# Binder mutations against an aphid SWIM-type domain-containing protein

The target is a SWIM-type domain-containing protein from Aphis craccivora.

Target sequence: MSIDTNLIGKAAINTAYGLRTEGVAIEAYNKMFKVKTVRAGLTIHSKYPWLCASPDALVLSQNGNINKILEIKCPISCRNKLIFDEDSKKCNLSYLKYENDEIVLKSSHQYYTQCQIIMFVTGLDKCDLFIYNSIKPLLICLEKDELFLKKVILKLEYFYFNYFLPNIISSSNK

Starting minibinder: MLFLRLAGYPEKNYPMSVKSLEELLELLRKNGFKAKIAGGNIYVEPNGDPEEMFEEVKEIFKEFRESKK

Computed backbone of the complex, before any changes:
């Protein structure tokens, strides 16, 4: 289940609309923030080699060094409406909340976990979550959350060695 | 975000030994990937279609794990 959860989590995020729209969203990000991005490769953690990450893109600094991760979400539910309604102060995506005059990503949502794990595996300290639609995109800036990661990595390790790995071995012996 | 599976990996929670890390890098390179150590981790440069790359790297890791039995 959690094997399927990690792979399903990635697959559930990457709908056909999202895959089709990702390139447009990256181009919009580059123009909006006057930056250059490159496609990211795959990083495999040497201490936890059962963890790897491939960000959607890497954001380059002006000197060509890698500055931060870029993660793209293109929510089909907000394809044709505002992600945040200024008049009602309402977020039209369930993983966002408005608090203290800011739009924030709920730390209980899998997108927060995914961005944090990407930062853990790559060693980069910053992640831009760019939530794109053609009306008005939204940028969420995330920083590495060390206390959150400490807890999550322990949970993932327990799950991997007690459920995921045995399930793969059992399936292979059929 | 992509998670690689390493079925039956012998060093639960231990860092890869230097020898094992070098062997995995060589196996990746033999299969046509540009791989290096970056920040202490293995980094594989983008190569062609990302989904095909990921599936191929998964198979390489499976081969690597089985070669260690």
């Amino acid at each position: 289940m959690s094997i399927d959860t990690n792979l399903i989590g990635k697959a559930a995020i990457n709908t056909a609309y999202g895959l089709r729209t990702e390139g447009v969203a990256i181009e919009a990000y580059n123009k909006m923030f006057k930056v250059k991005t490159v496609r990211a490769g795959l990083t495999i953690h040497s201490k936890y080699p059962w963890l790897c990450a491939s960000p959607d893109a890497l954001v380059l600094s002006q000197n060509g060094n890698i500055n931060k991760i870029l993660e793209i979400k293109c929510p089909i539910s907000c394809r044709n409406k505002l992600i945040f309604d200024e008049d009602s102060k309402k977020c039209n995506l369930s993983y966002l909340k408005y608090e203290n005059d800011e739009i924030v990503l709920k730390s209980s949502h899998q997108y927060y976990t995914q961005c944090q794990i990407i930062m853990f595996v790559t060693g980069l300290d910053k992640c831009d979550l760019f939530i794109y639609n053609s009306i008005k995109p939204l940028l969420i800036c995330l920083e590495k959350d060390e206390l959150f990661l400490k807890k999550v990595i322990l949970k993932l390790e327990y799950f991997y060695f007690n459920y995921f790995l045995p399930n793969i071995i059992s399936s292979s012996n059929k | 975000m992509l998670f690689l599976r390493l079925a039956g990996y012998p060093e639960k929670n231990y860092p890869m030994s230097v020898k094992s890390l070098e062997e995995l890098l060589e196996l990746l390179r033999k299969n046509g990937f540009k791989a290096k150590i970056a920040g202490g981790n293995i980094y594989v440069e983008p190569n062609g279609d990302p989904e095909e790359m990921f599936e191929e790297v998964k198979e390489i890791f499976k081969e690597f794990r089985e070669s260690k039995k």

All structures and outcomes here are computational predictions, untested by experiment.

## G40R

Q: Is the G40R variant a better binder than its parent, the starting design?

A: No, it is predicted to be far poorer. Binder loop residue G40 makes a backbone hydrogen bond to target S46, whereas the variant cannot be placed reliably. This loop may need glycine's small size or flexibility.

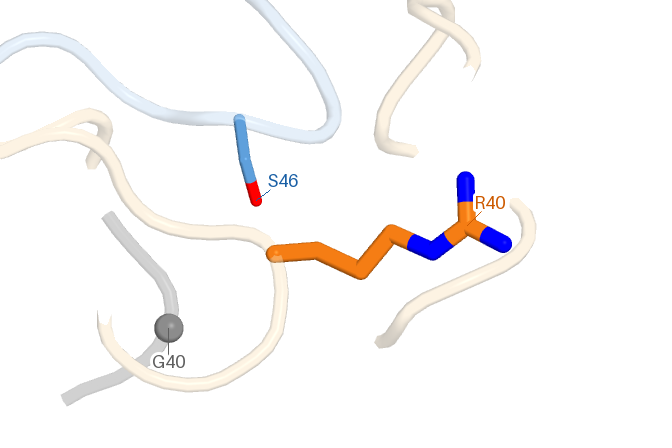
G40R near target S46, overlaid on the parent's pose, with the old side chain gray, the new one orange and target residues blue. Dashes in these pictures mark polar contacts in a single prediction; the text follows the consensus of the predictions, so the two can differ.

## M1T + Y14D + P46A

Q: If I introduce M1T + Y14D + P46A, does binding go down?

A: Yes, predicted binding drops sharply, leaving no dependable pose. In the parent, M1 and Y14 only graze the target, while P46 rests against target R39, A40 and G41. That makes P46A a suspect, though it is not isolated.

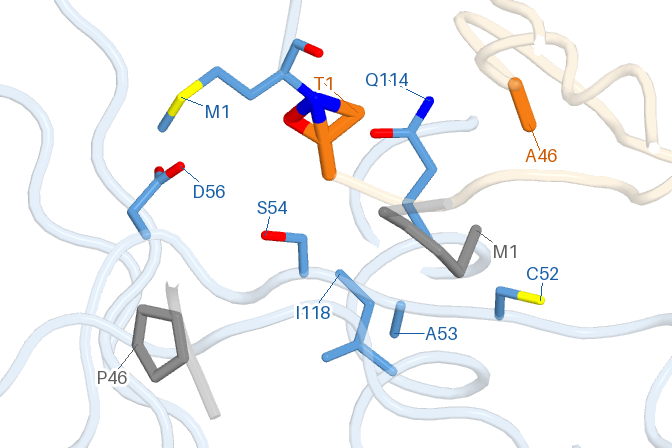
M1T + P46A, with target residues including C52, S54 and Q114.

## N13P + N41R + I42L

Q: Is N13P + N41R + I42L likely to gain or lose affinity?

A: It is expected to lose a great deal. In the parent, N13 hydrogen-bonds to target E157, N41 to target S46 and V121, and I42 pairs backbones with target I44. The variant sits differently, and none of the new residues keeps a stable contact. Their individual effects are unknown.

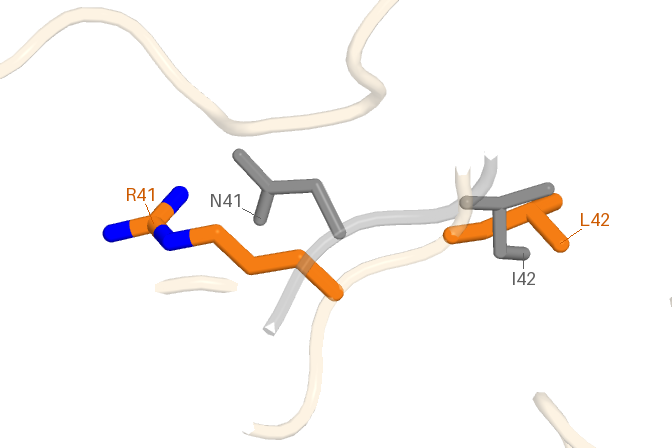
N41R + I42L, with the old binder overlaid on the new pose and no target residue near enough to draw.

## F61N

Q: Should F61N go into affinity maturation?

A: No, it seems to undermine predicted binding severely. F61, in the binder's second helix, leans on target I44, and with asparagine the pose becomes uncertain. A small polar group probably cannot replace the hydrophobic ring.

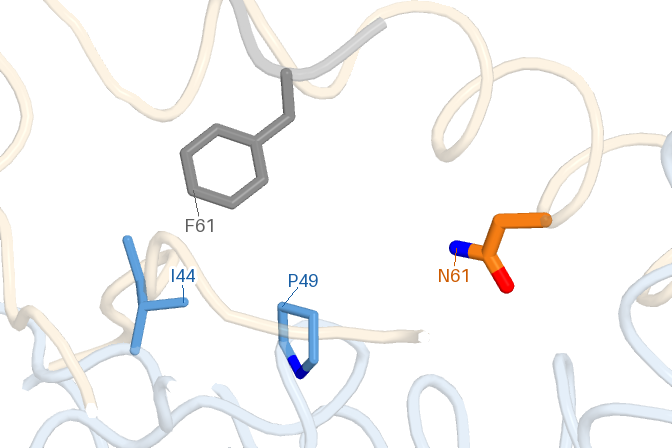
F61N overlaid on the parent's pose, beside target I44 and P49.

## F3H + A7G + I42R

Q: Does F3H + A7G + I42R help, hurt or leave binding alone?

A: It hurts badly in the model, which finds no reliable pose. The parent's F3 contacts target L51 and I117, A7 brushes target Y160 and I168, and I42 lies against target I44. Polar replacements plausibly suit these greasy surfaces poorly, but no single mutation can be blamed.

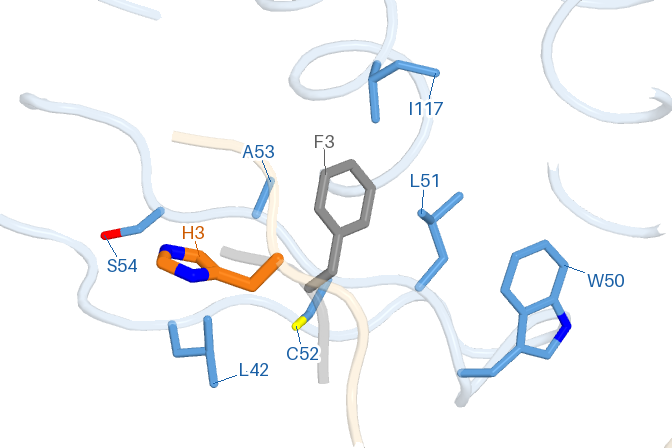
F3H, with target residues including L51, C52 and I117.

## L2R

Q: Would L2R make the binder worse or better?

A: Much worse, by prediction. L2, in the binder's first strand, touches target S54, while the arginine variant has no trustworthy placement. A long, charged side chain may fit poorly near target I117 and I118.

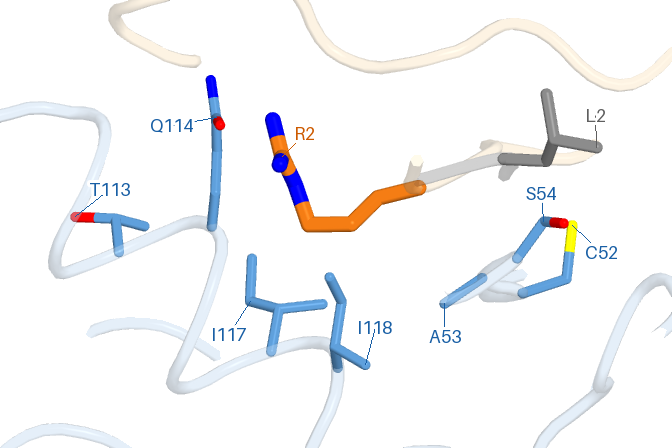
L2R, with target residues including S54, I117 and I118.

## F3I

Q: Is the F3I variant a better binder than the parent?

A: No, it is computed to be far poorer. F3 nestles against target L51 and I117, and isoleucine leaves the pose unresolved. Hydrophobicity alone seems insufficient, so the ring's shape or reach may matter.

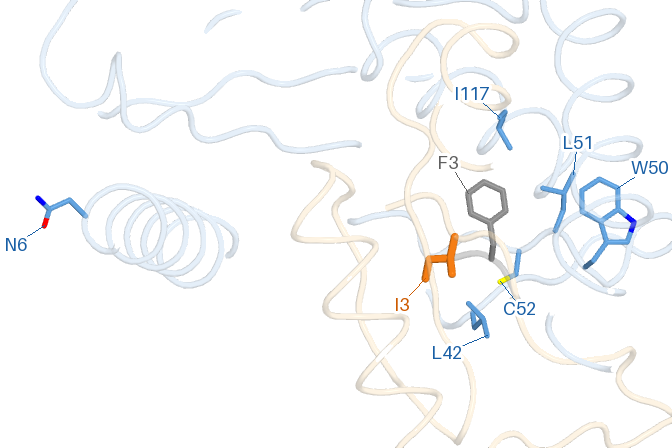
F3I, with target residues including W50, L51 and I117.

## P46S

Q: If I introduce P46S, does binding go down?

A: Yes, it falls steeply in the prediction. Binder P46 sits against the target's R39, A40 and G41 loop, and serine yields no reliable pose. Proline probably supplies both a nonpolar surface and a rigid backbone, which could also explain the earlier variant containing P46A.

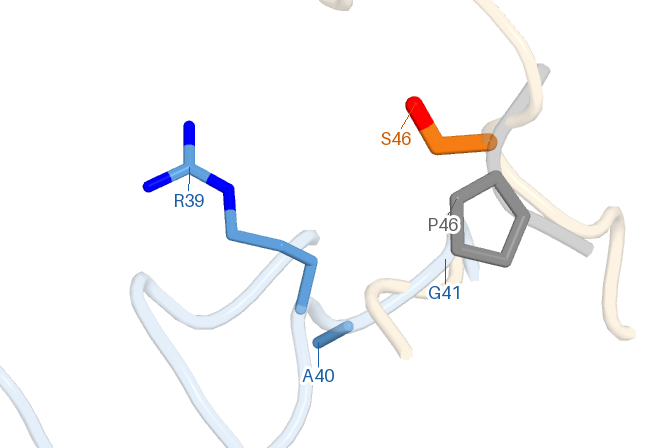
P46S overlaid on the parent's pose, beside target R39, A40 and G41.

## F61W

Q: Is F61W likely to gain or lose affinity?

A: A large loss is predicted. Tryptophan meets target P49 instead of I44, and the binder shifts. Its M1 and L2 gain contacts, but F3 leaves target L51 and I117, and K12 leaves target F161. Taken with F61N, this suggests the position needs phenylalanine's size as well as its hydrophobicity.

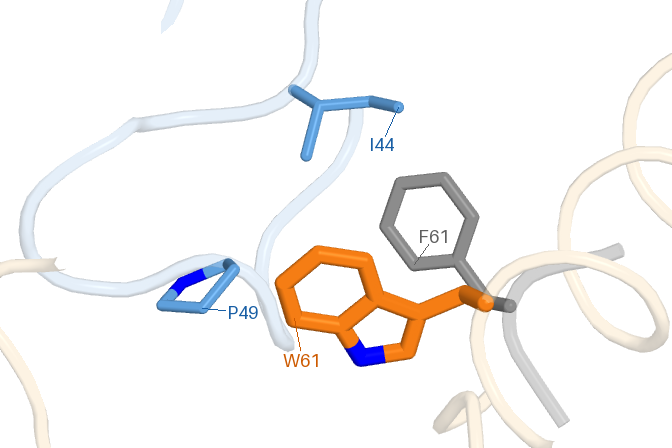
F61W beside target I44 and P49.

## I42V

Q: Should I42V go into affinity maturation?

A: Yes, it boosts predicted binding and becomes the parent. In the binder's third strand, valine keeps the backbone bond to target I44 but drops the side-chain contact. Binder N13 gains target Y48, M16 settles against target S46, F61 moves from target I44 to P49, and K12 loses target F161. The smaller, still strand-friendly residue may let the binder seat better.

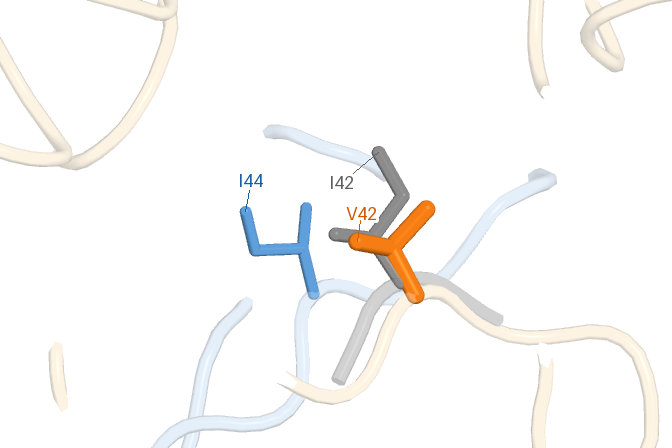
I42V beside target I44.

## L2I

Q: Does L2I help, hurt or leave binding alone?

A: It hurts greatly, according to the model. In this parent, L2 only skims target L51 and C52, yet isoleucine leaves no dependable pose. Such light contacts do not explain the loss.

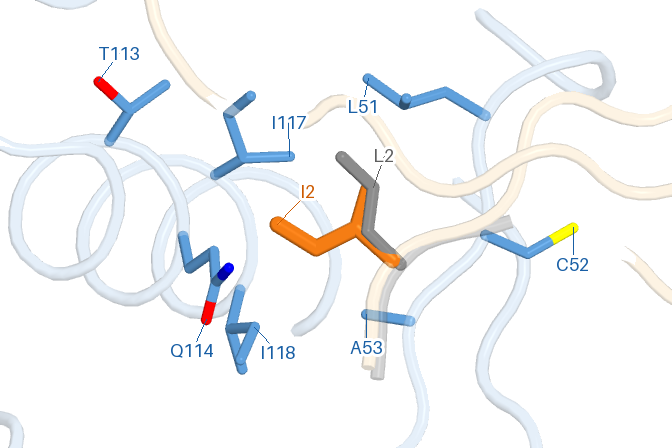
L2I, with target residues including L51, C52 and I117.

## R5M

Q: Would R5M make the binder worse or better?

A: Better, by prediction, so it is carried forward. Binder R5, just past the first strand, touches target F164. Methionine instead lies against target I44, W50 and C52, with backbone hydrogen bonds to target W50 and Y160. Binder L2 gains target G9, A53 and Q114, while P50 loses target R39. An uncharged, flexible side chain probably suits this hydrophobic patch and helps reseat the strand.

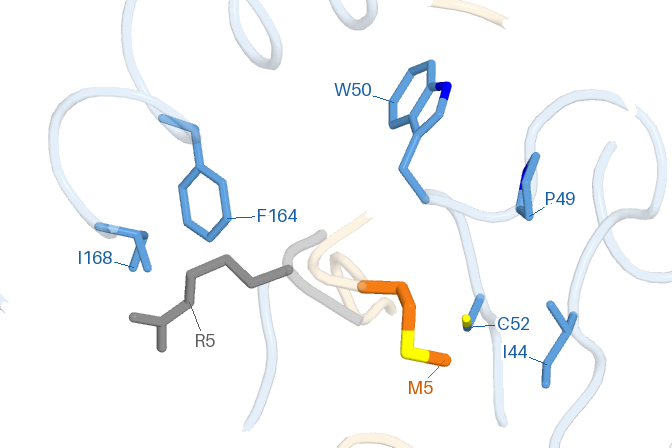
R5M, with target residues including I44, W50, C52 and F164.

## L2I + L4F + A38L

Q: Is the L2I + L4F + A38L variant a better binder than the parent?

A: Yes, it is predicted to be better, and becomes the new parent. Binder F4 keeps leucine's contacts with target I8, W50, Y160 and F164 and adds L51, L156 and F159. I2 trades target L7 and A53 for I8, retaining Q114, I117, I118 and the backbone bond to G9. L38 grazes target I66, where alanine had no stable contact.

Fuller filling of the aromatic pocket is plausible, but the mutations share the credit. L2I fared badly alone in an earlier parent, so its effect may depend on context.

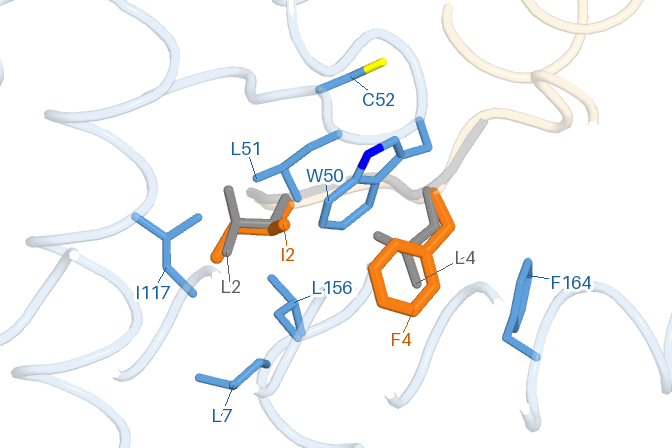
L2I + L4F, with target residues including W50, L51, I117, L156 and F164.

## L21P + Y43F + M53A

Q: If I introduce L21P + Y43F + M53A, does binding go down?

A: Yes, the modelled drop is large. Binder Y43 hydrogen-bonds to the backbone of target G41, whereas phenylalanine, lacking the hydroxyl, contacts target T43 and T122. A53 loses methionine's faint touch on target L42. P21 still brushes target S46 but may disturb the binder's first helix. Despite gains at F3 and Y9, binder M1 and I2 let go of target I8 and G9. Any of the mutations could be responsible.

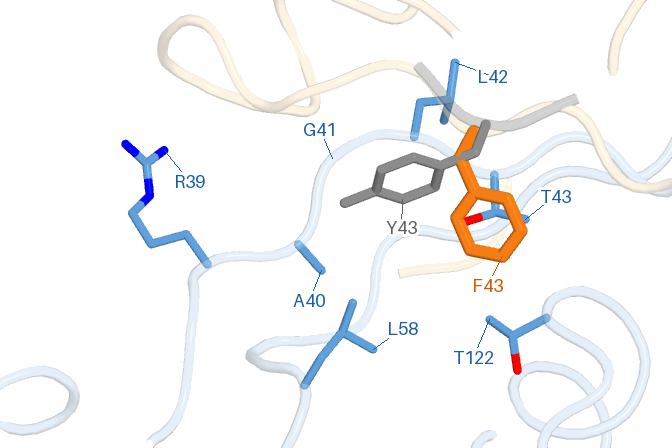
Y43F, with target residues including G41, T43 and T122.

## P15A

Q: Is P15A likely to gain or lose affinity?

A: Likely neither: predicted affinity holds, and the parent stays. Both residues touch target K47 from a binder loop, so proline's ring appears dispensable here.

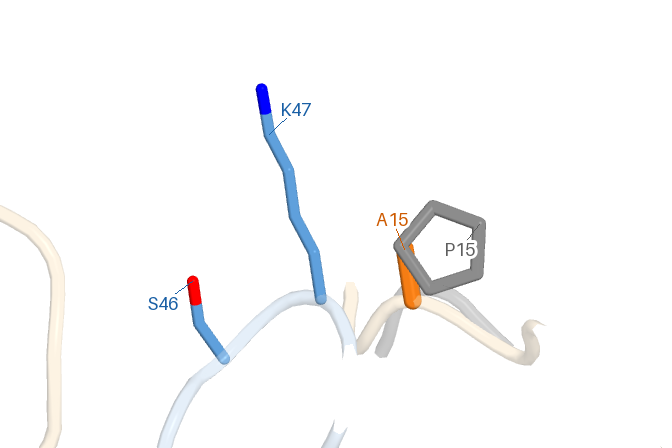
P15A beside target S46 and K47.

## G40L

Q: Should G40L go into affinity maturation?

A: No, it weakens predicted binding. Leucine preserves the backbone hydrogen bond to target S46, but binder M1 and I2 lose their hold on target I8 and G9. Local contacts do not explain this distant change, although G40R also suggests that bulk is unwelcome here.

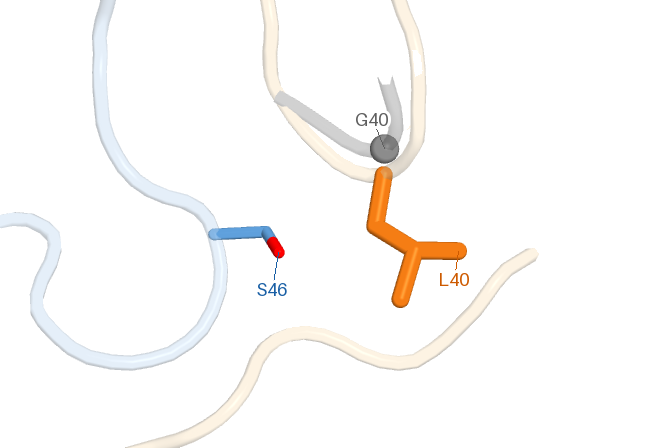
G40L beside target S46.

## I2L + F4H + L21Q

Q: Does I2L + F4H + L21Q help, hurt or leave binding alone?

A: It hurts in the prediction, so the parent stays. The pose shifts, and binder L2 keeps only target Q114. H4 leaves the aromatic pocket and takes over F3's backbone bond to target C52, suggesting that the strand slips. Q21 turns a light touch on target S46 into a hydrogen bond. Lost hydrophobic burial may outweigh that gain, though no mutation is isolated.

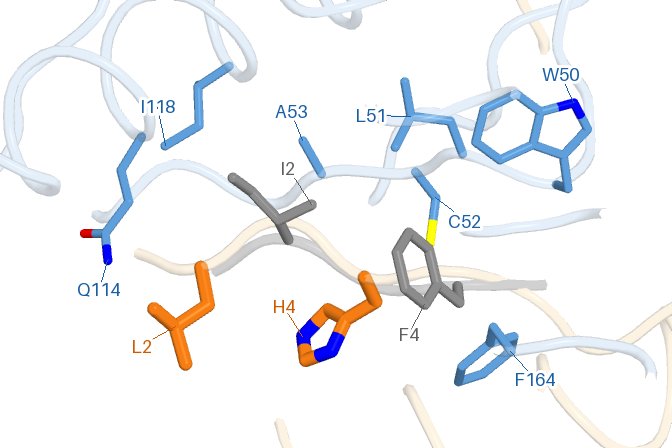
I2L + F4H, with target residues including W50, C52, Q114 and F164.

## The best design

The best design carries L2I + L4F + R5M + A38L + I42V and is predicted to bind far better than the start, with a confidently modelled interface.

Final sequence: MIFFMLAGYPEKNYPMSVKSLEELLELLRKNGFKAKILGGNVYVEPNGDPEEMFEEVKEIFKEFRESKK

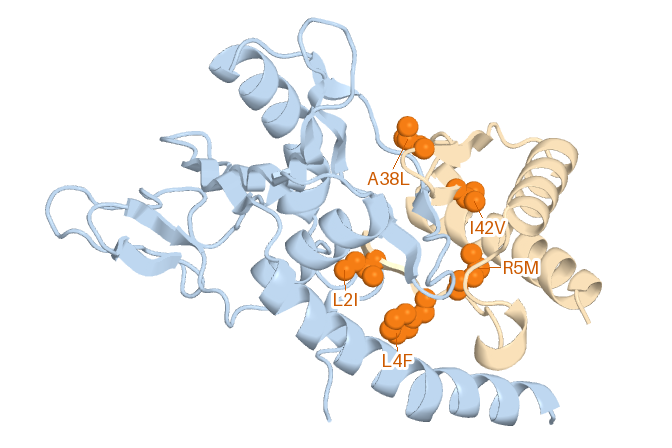
The final complex, with the target pale blue, the binder pale orange and mutated side chains as orange spheres.

## What this target wants

The predictions favor backbone pairing along two stretches of the binder. M1 to M5 bond with target G9, W50, C52 and S54, while V42 and V44 bond with target I44 and L42.

They also favor hydrophobic side chains at the binder's N-terminus: an aliphatic residue at 2 against target I117 and I118, phenylalanine at 3, and methionine at 5 against target I44 and W50. Phenylalanine at 4 fills the pocket around target W50, Y160 and F164, though it is never tested alone.

Elsewhere in the binder, they favor glycine at 40, compact valine at 42, proline at 46 and phenylalanine at 61. N41 and Y43 supply hydrogen bonds that seem worth keeping, while position 15 tolerates alanine. The changes to avoid are arginine at 2 or 5, bulk at 40, and the tested replacements for F3, P46 and F61, even the hydrophobic ones.